Fitting a nanobody to a DUF3892 domain

This site posed a problem of mixed chemistry. Its helices set greasy side chains beside amides and charges, while its loops offered backbone groups that would need new hydrogen-bond partners once water was displaced. A binder had to cover the nonpolar surface without stranding the polar groups.

The target was a DUF3892 domain-containing protein from Chloroflexota: MTVHLPQPEYRDAPRPRHWSRQSQPIAPAEILVDRLQNGWILGKVVKCQRYEYGPGRSVNIYHFTLTSNGETTQIPVHSNPVVRRLIHENNLQIVPLD

The starting binder was a nanobody, numbered here sequentially along its chain: QVQLQESGGGLVQPGGSLRLSCAASGFTSSISAMGWFRQAPGKEREFVAASSSIFGTTNYADSVKGRFTISTDNAKNTVYLQMNSLNSGDTAVYYCAADGKFSYRVRFEDAYAYWGQGTQVTVSS

Structure prediction before any mutation:
């Protein structure tokens, strides 16, 4: 069995953009990824905010807790394949948002 | 027994190119992140480049962006660092690193539990 090395799907990512909850209540996933890659520690619990807007119709928003140098923040992002892979690979516990 | 072995270092003139290789062996599961770090004499080891399967991204230090390219060959279990347009500031021992507890922190040494012994790159006129 061949162990897979990380395959770069290289994209020359622009410099990290500022995100403010005031102007953009749900962060682009790139903000989460950039912070994690640049030193923020991922919290073990992620809070799921689920909107049901019709029979069988729902969307999930995941609220990640990130910590750096004693500072803690939450970054809400839409569910997508990158976010789900992050949750799975780090065994994060999903709990409902109150 | 997990091993990372670098090769391809050497002496090169400014403006020249080198390709470093890092052969990985002994891993029993897929590797989430691999990176390259370097250490010049009298300086702290610094991040150069990384590839992440969690994020599907590559990362480069600003000082090497556009000149260096990280890539992989799964058939050979080998990660490469192509280094172009080399200058004297690139002189260092280059280390390959793989996976660890914080593998999403790809730009930081604590993302990586496994390290090669290093290969010397010297850029000299």
């Amino acid at each position: 069995m061949t162990v897979h090395l990380p395959q770069p799907e290289y994209r020359d990512a622009p410099r990290p953009r500022h995100w403010s909850r005031q102007s953009q209540p749900i962060a682009p996933a790139e903000i989460l990824v950039d912070r994690l890659q640049n030193g923020w520690i991922l919290g073990k619990v992620v809070k799921c905010q689920r909107y049901e807007y019709g029979p069988g119709r729902s969307v999930n928003i995941y609220h990640f807790t990130l910590t750096s140098n004693g500072e803690t923040t939450q970054i809400p992002v839409h569910s997508n394949p990158v976010v789900r892979r992050l949750i799975h690979e780090n065994n994060l516990q999903i709990v409902p948002l109150d | 027994q997990v091993q990372l072995q670098e090769s391809g270092g050497g002496l090169v003139q400014p403006g020249g190119s080198l390709r470093l290789s890092c052969a990985a062996s002994g891993f029993t599961s897929s590797i989430s992140a691999m990176g390259w770090f370097r250490q010049a004499p009298g300086k702290e080891r610094e991040f150069v480049a990384a590839s992440s399967s969690i994020f599907g991204t590559t990362n480069y230090a600003d000082s090497v962006k556009g000149r260096f390219t990280i890539s992989t060959d799964n058939a050979k279990n080998t990660v490469y660092l192509q280094m172009n347009s080399l200058n004297s500031g690139d002189t260092a021992v280059y280390y390959c690193a793989a996976d660890g507890k914080f593998s999403y922190r790809v730009r930081f040494e604590d993302a990586y539990a496994y390290w090669g012994q290093g290969t010397q790159v010297t850029v000299s006129s």

Every structure and every verdict on binding came from prediction, and none was measured. Each design was made from the running best, initially the starting nanobody, and compared with it.

The first design combined F27Y in CDR1 with Y104E in CDR3 and was expected to be a much weaker binder. Binder F27 had only grazed target V3, whereas Y104 had rested against target L36, I41, L42 and N90 and hydrogen-bonded to the L42 backbone. No reliable complex emerged. A carboxylate seemed ill suited to that greasy patch, although the two mutations were not separated.

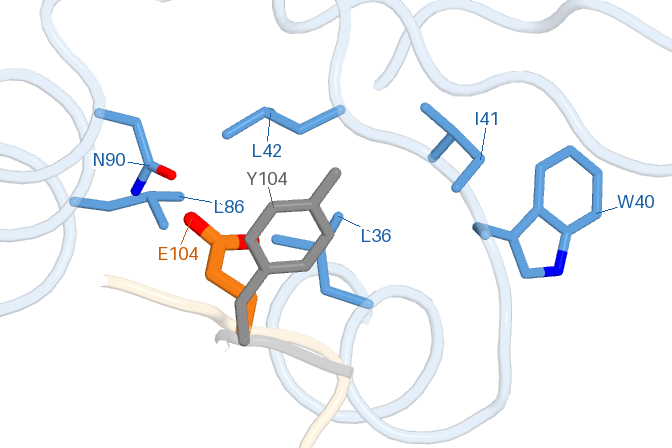
Y104E, laid onto the earlier pose near target L36, I41, L42 and N90, with the old side chain gray, the new one orange and target residues blue. In every panel, a dashed line is a polar contact in that particular model; the text counts only contacts that most of the models share.

With I54Y and T57Q in CDR2, the expectation was a far weaker binder. Binder I54 had touched target L86 and hydrogen-bonded through its backbone to R85, while T57 had hydrogen-bonded to target Q37. The new placement was uncertain. Glutamine's extra length might have spoiled the bond to Q37, but either mutation could have been responsible.

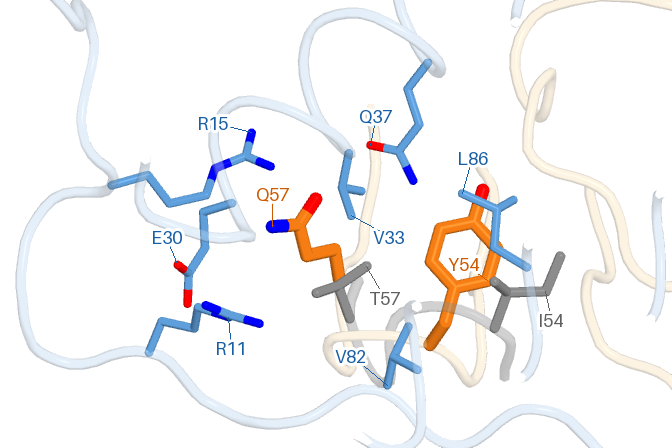
I54Y and T57Q, with target V33, Q37, V82 and L86.

Pairing F55L in CDR2 with Y104T gave a design expected to bind much more weakly. Binder F55 had lain against target V33, L36, Q37 and L86, beside the patch covered by Y104. Removing both rings plausibly left too much nonpolar surface uncovered, and no dependable binding arrangement was found.

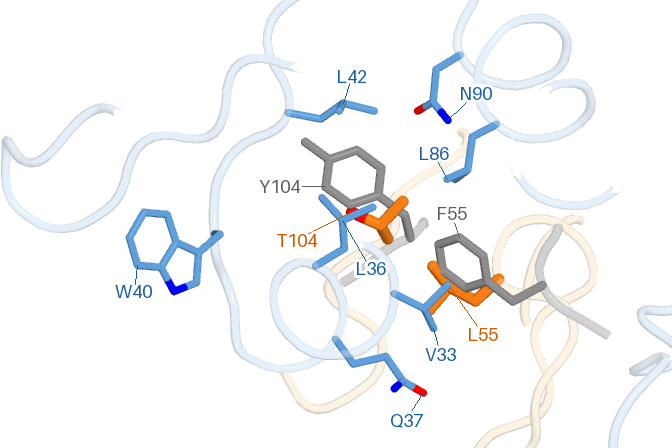
F55L and Y104T, with target V33, L36, Q37, L42, L86 and N90.

V106L, in CDR3, was expected to make a weaker binder. Valine and leucine both leaned on target Q37, so the longer side chain gained no new partner. The contacts did not explain the decline.

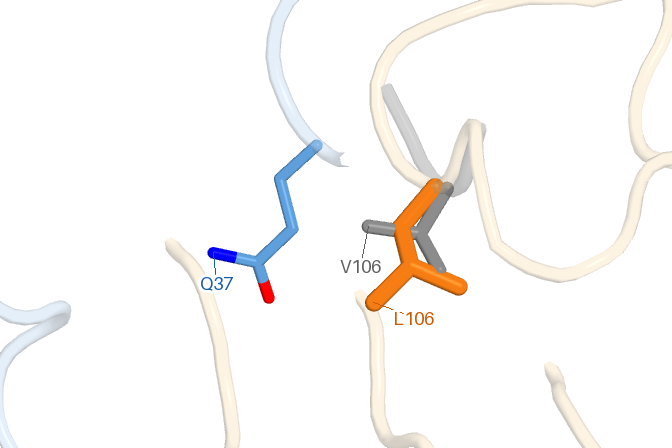
V106L beside target Q37.

The design carrying S32K in CDR1 was expected to be a stronger binder, and it became the running best. The serine had hydrogen-bonded to target E89, and the lysine lay against that same glutamate. A positive charge near the carboxylate probably helped, although this model showed no salt bridge.

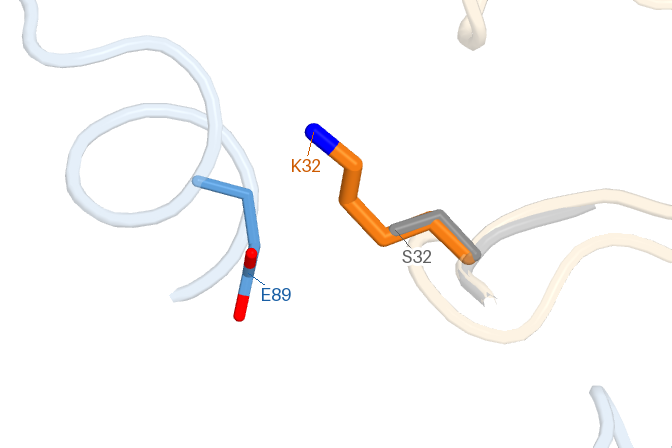
S32K beside target E89.

Y104I, added to that design, was expected to yield a much weaker binder. Isoleucine kept a nonpolar side chain but had neither the ring that had met target L36 and I41 nor a hydroxyl for the L42 backbone. With no convincing complex, greasiness alone appeared insufficient.

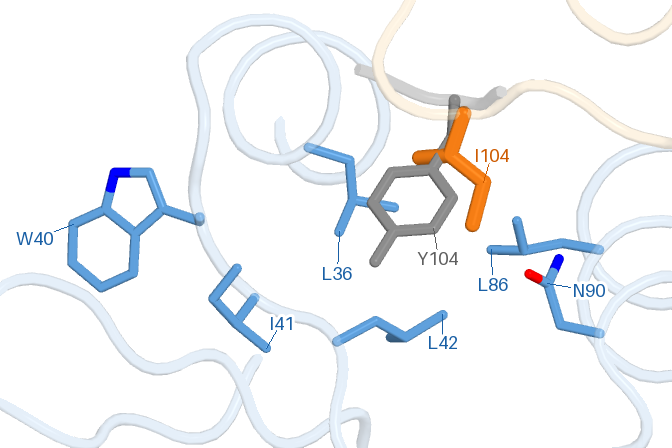
Y104I, with target L36, I41, L42, L86 and N90.

Next came A33L in CDR1 with I54Q, and a far weaker binder was expected. Binder A33 had just brushed target P6, while I54 had contacted target L86 and E89. Leucine might have crowded its surroundings, or glutamine might have been too polar beside L86. The model was too uncertain to say.

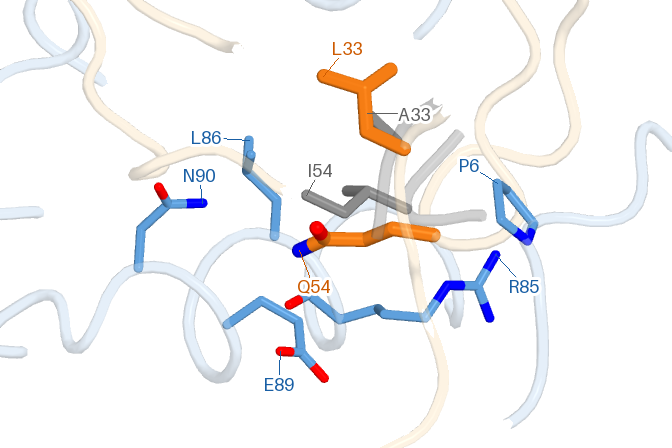
A33L and I54Q, laid onto the earlier pose near target P6, R85, L86 and E89.

For Y104G, the prediction was a much weaker binder. Glycine removed the whole side chain that had spanned target L36, I41, L42 and N90, and probably loosened CDR3 as well. The nanobody could not be placed with any assurance.

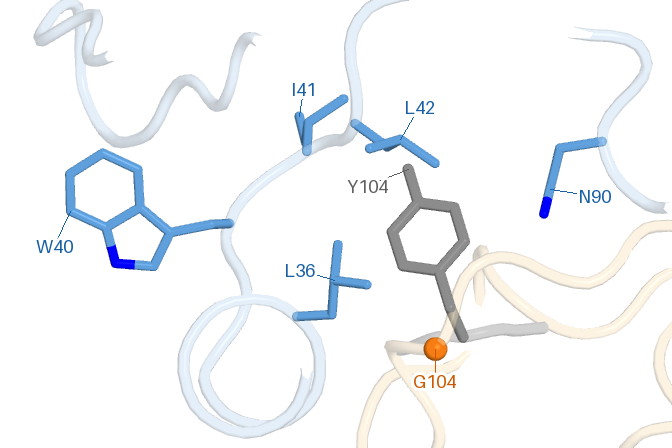
Y104G, with target L36, W40, I41, L42 and N90.

S30Y in CDR1 and R107N in CDR3 together were expected to give a weaker binder. Binder S30 had skimmed target V3 and H4, and the tyrosine found no lasting partner. The asparagine preserved the arginine's hydrogen bond to target N38 and also touched Q37. Elsewhere, binder N77 engaged target V3, while binder S51 lost its bond to the target P6 backbone. These exchanges did not single out a cause.

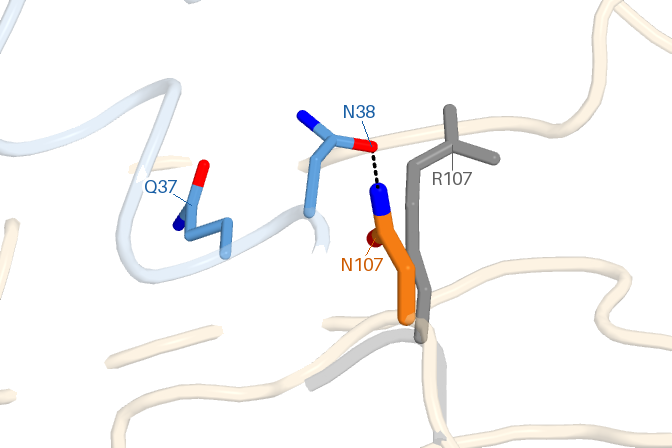
R107N, with target Q37 and N38.

The Y104L design was expected to be a substantially weaker binder. Leucine still reached target L42 and N90 and picked up L86, but gave up L36, I41 and the bond to the L42 backbone. Binder F55 also lost target L86, and binder F102 lost target I41. Binder K32 traded its packing on target E89 for a salt bridge, which apparently could not compensate.

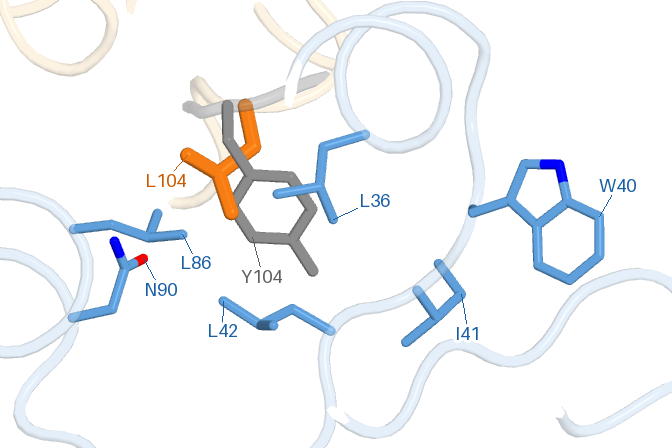
Y104L, with target L36, I41, L42, L86 and N90.

With Y104F, a much weaker binder was expected. Phenylalanine retained the ring and lacked only the hydroxyl, yet no trustworthy complex resulted. This suggested that the tyrosine's hydrogen bond to the target L42 backbone was central, perhaps because it satisfied a polar group that the ring shielded from water.

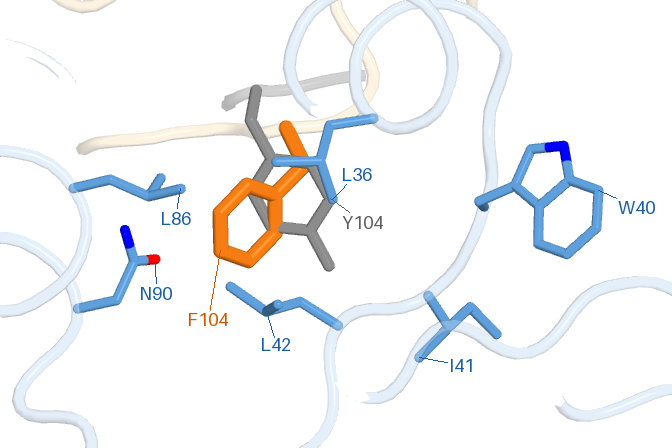
Y104F, with target L36, I41, L42, L86 and N90.

Combining S52H and I54Y in CDR2 produced what was expected to be a stronger binder, and both mutations joined S32K in the running best. Binder S52 had grazed target P6 and Q37, and the histidine grazed only Q37. The tyrosine gave up the backbone hydrogen bond to target R85 but spread across R85, L86 and E89, while binder F55 gained target V82. Meanwhile, binder F27 lost target V3, and binder I31 lost target H4 and P6.

Broader coverage of the helix might have outweighed those losses, although neither mutation was tested alone. I54Y had fared badly alongside T57Q, before S32K was present, so its company evidently mattered.

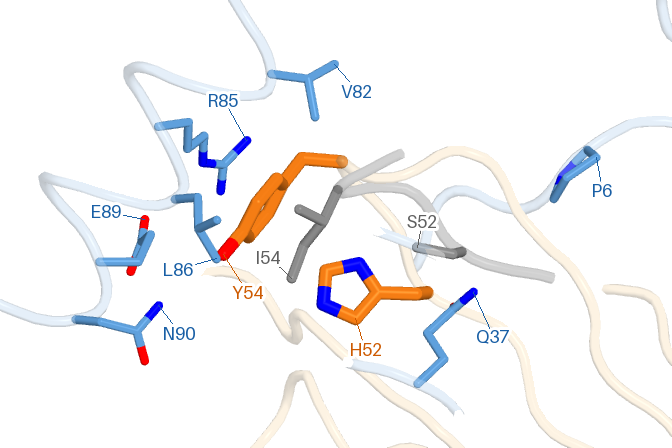
S52H and I54Y, with target P6, Q37, V82, R85, L86 and E89.

R107S, made on this new background, was expected to be a far weaker binder. The arginine had lain along target Q37 and N38 and hydrogen-bonded to N38. No credible arrangement remained, perhaps because serine was too short to make the bond that even asparagine had kept.

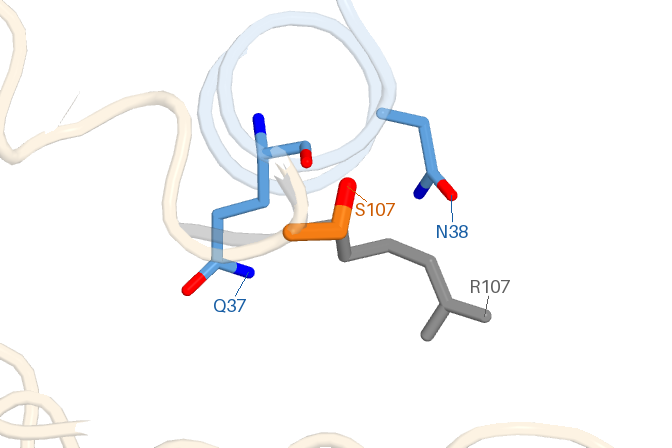
R107S, laid onto the earlier pose near target Q37 and N38.

The expectation for F55Y was a much weaker binder. The phenylalanine had nestled among target V33, Q37, V82 and L86, and the tyrosine version gave no reliable fit. The added hydroxyl plausibly lacked room or a partner in that largely nonpolar hollow.

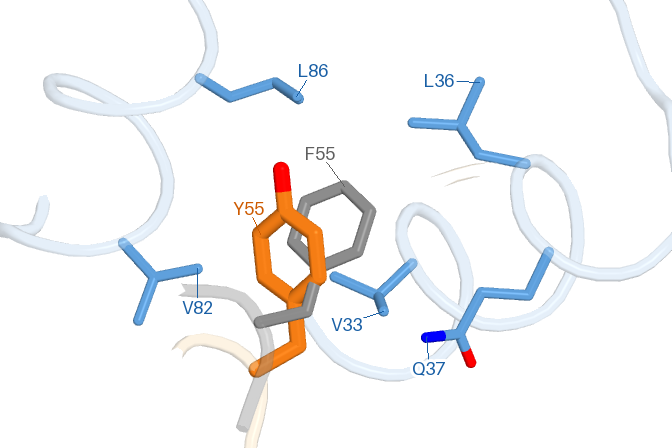
F55Y, with target V33, L36, Q37, V82 and L86.

Y104I, now alongside the CDR2 mutations, was again expected to make a much weaker binder. The tyrosine had still held target L36, I41, L42 and N90, and without it the placement became doubtful. The altered CDR2 apparently could not replace that grip.

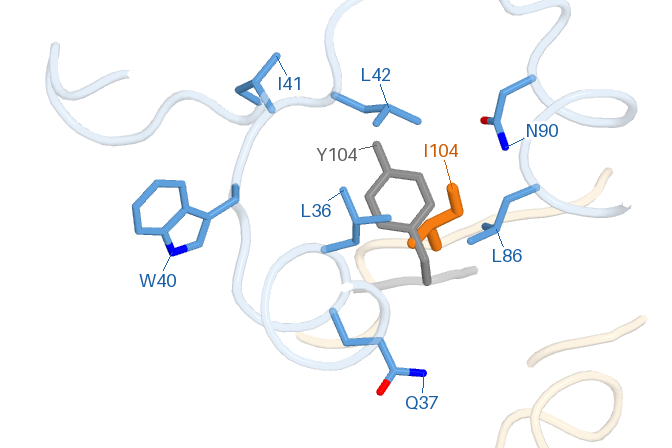
Y104I, with target L36, Q37, I41, L42, L86 and N90.

S30Y with F108R in CDR3 gave a design expected to bind far more weakly. Binder S30 had made only glancing contact with target M1, while F108 had covered target N38 and G39. No firm complex was predicted. A flexible, charged arginine might have covered that turn poorly, but S30Y could also have contributed.

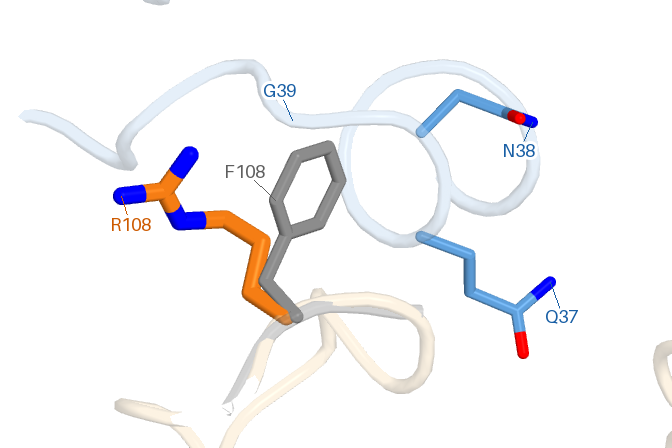
F108R, laid onto the earlier pose near target Q37, N38 and G39.

The best design overall carried S32K, S52H and I54Y. It was expected to be a much stronger binder than the starting nanobody, and its confidently modelled interface included a salt bridge from binder K32 to target E89.

Its sequence was: QVQLQESGGGLVQPGGSLRLSCAASGFTSSIKAMGWFRQAPGKEREFVAASHSYFGTTNYADSVKGRFTISTDNAKNTVYLQMNSLNSGDTAVYYCAADGKFSYRVRFEDAYAYWGQGTQVTVSS

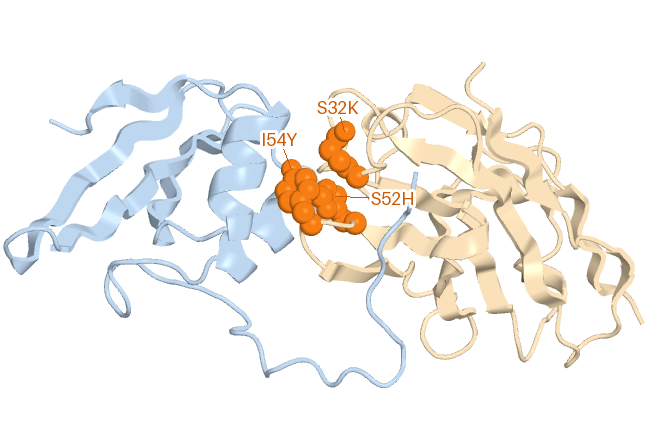
The final complex, with the target pale blue, the binder pale orange and the mutated side chains as orange spheres.

The predictions favored tyrosine at binder position 104, with its ring against target L36, I41 and L42 and a hydrogen bond to the L42 backbone. They favored phenylalanine at binder 55, among target V33, V82 and L86, and lysine at binder 32, facing target E89. Tyrosine at binder 54 suited target R85, L86 and E89, at least in company with histidine at 52.

Along target Q37 to G39, the favored binder kept valine at 106 and a long hydrogen-bonding arginine at 107. It also retained T57, N59, R105 and F108, though their individual worth was not established. Contacts with the target's N-terminal tail shifted between models and seemed less dependable. The changes to avoid were any tested replacement of binder Y104, a hydroxyl on F55, leucine at 106 and serine at 107.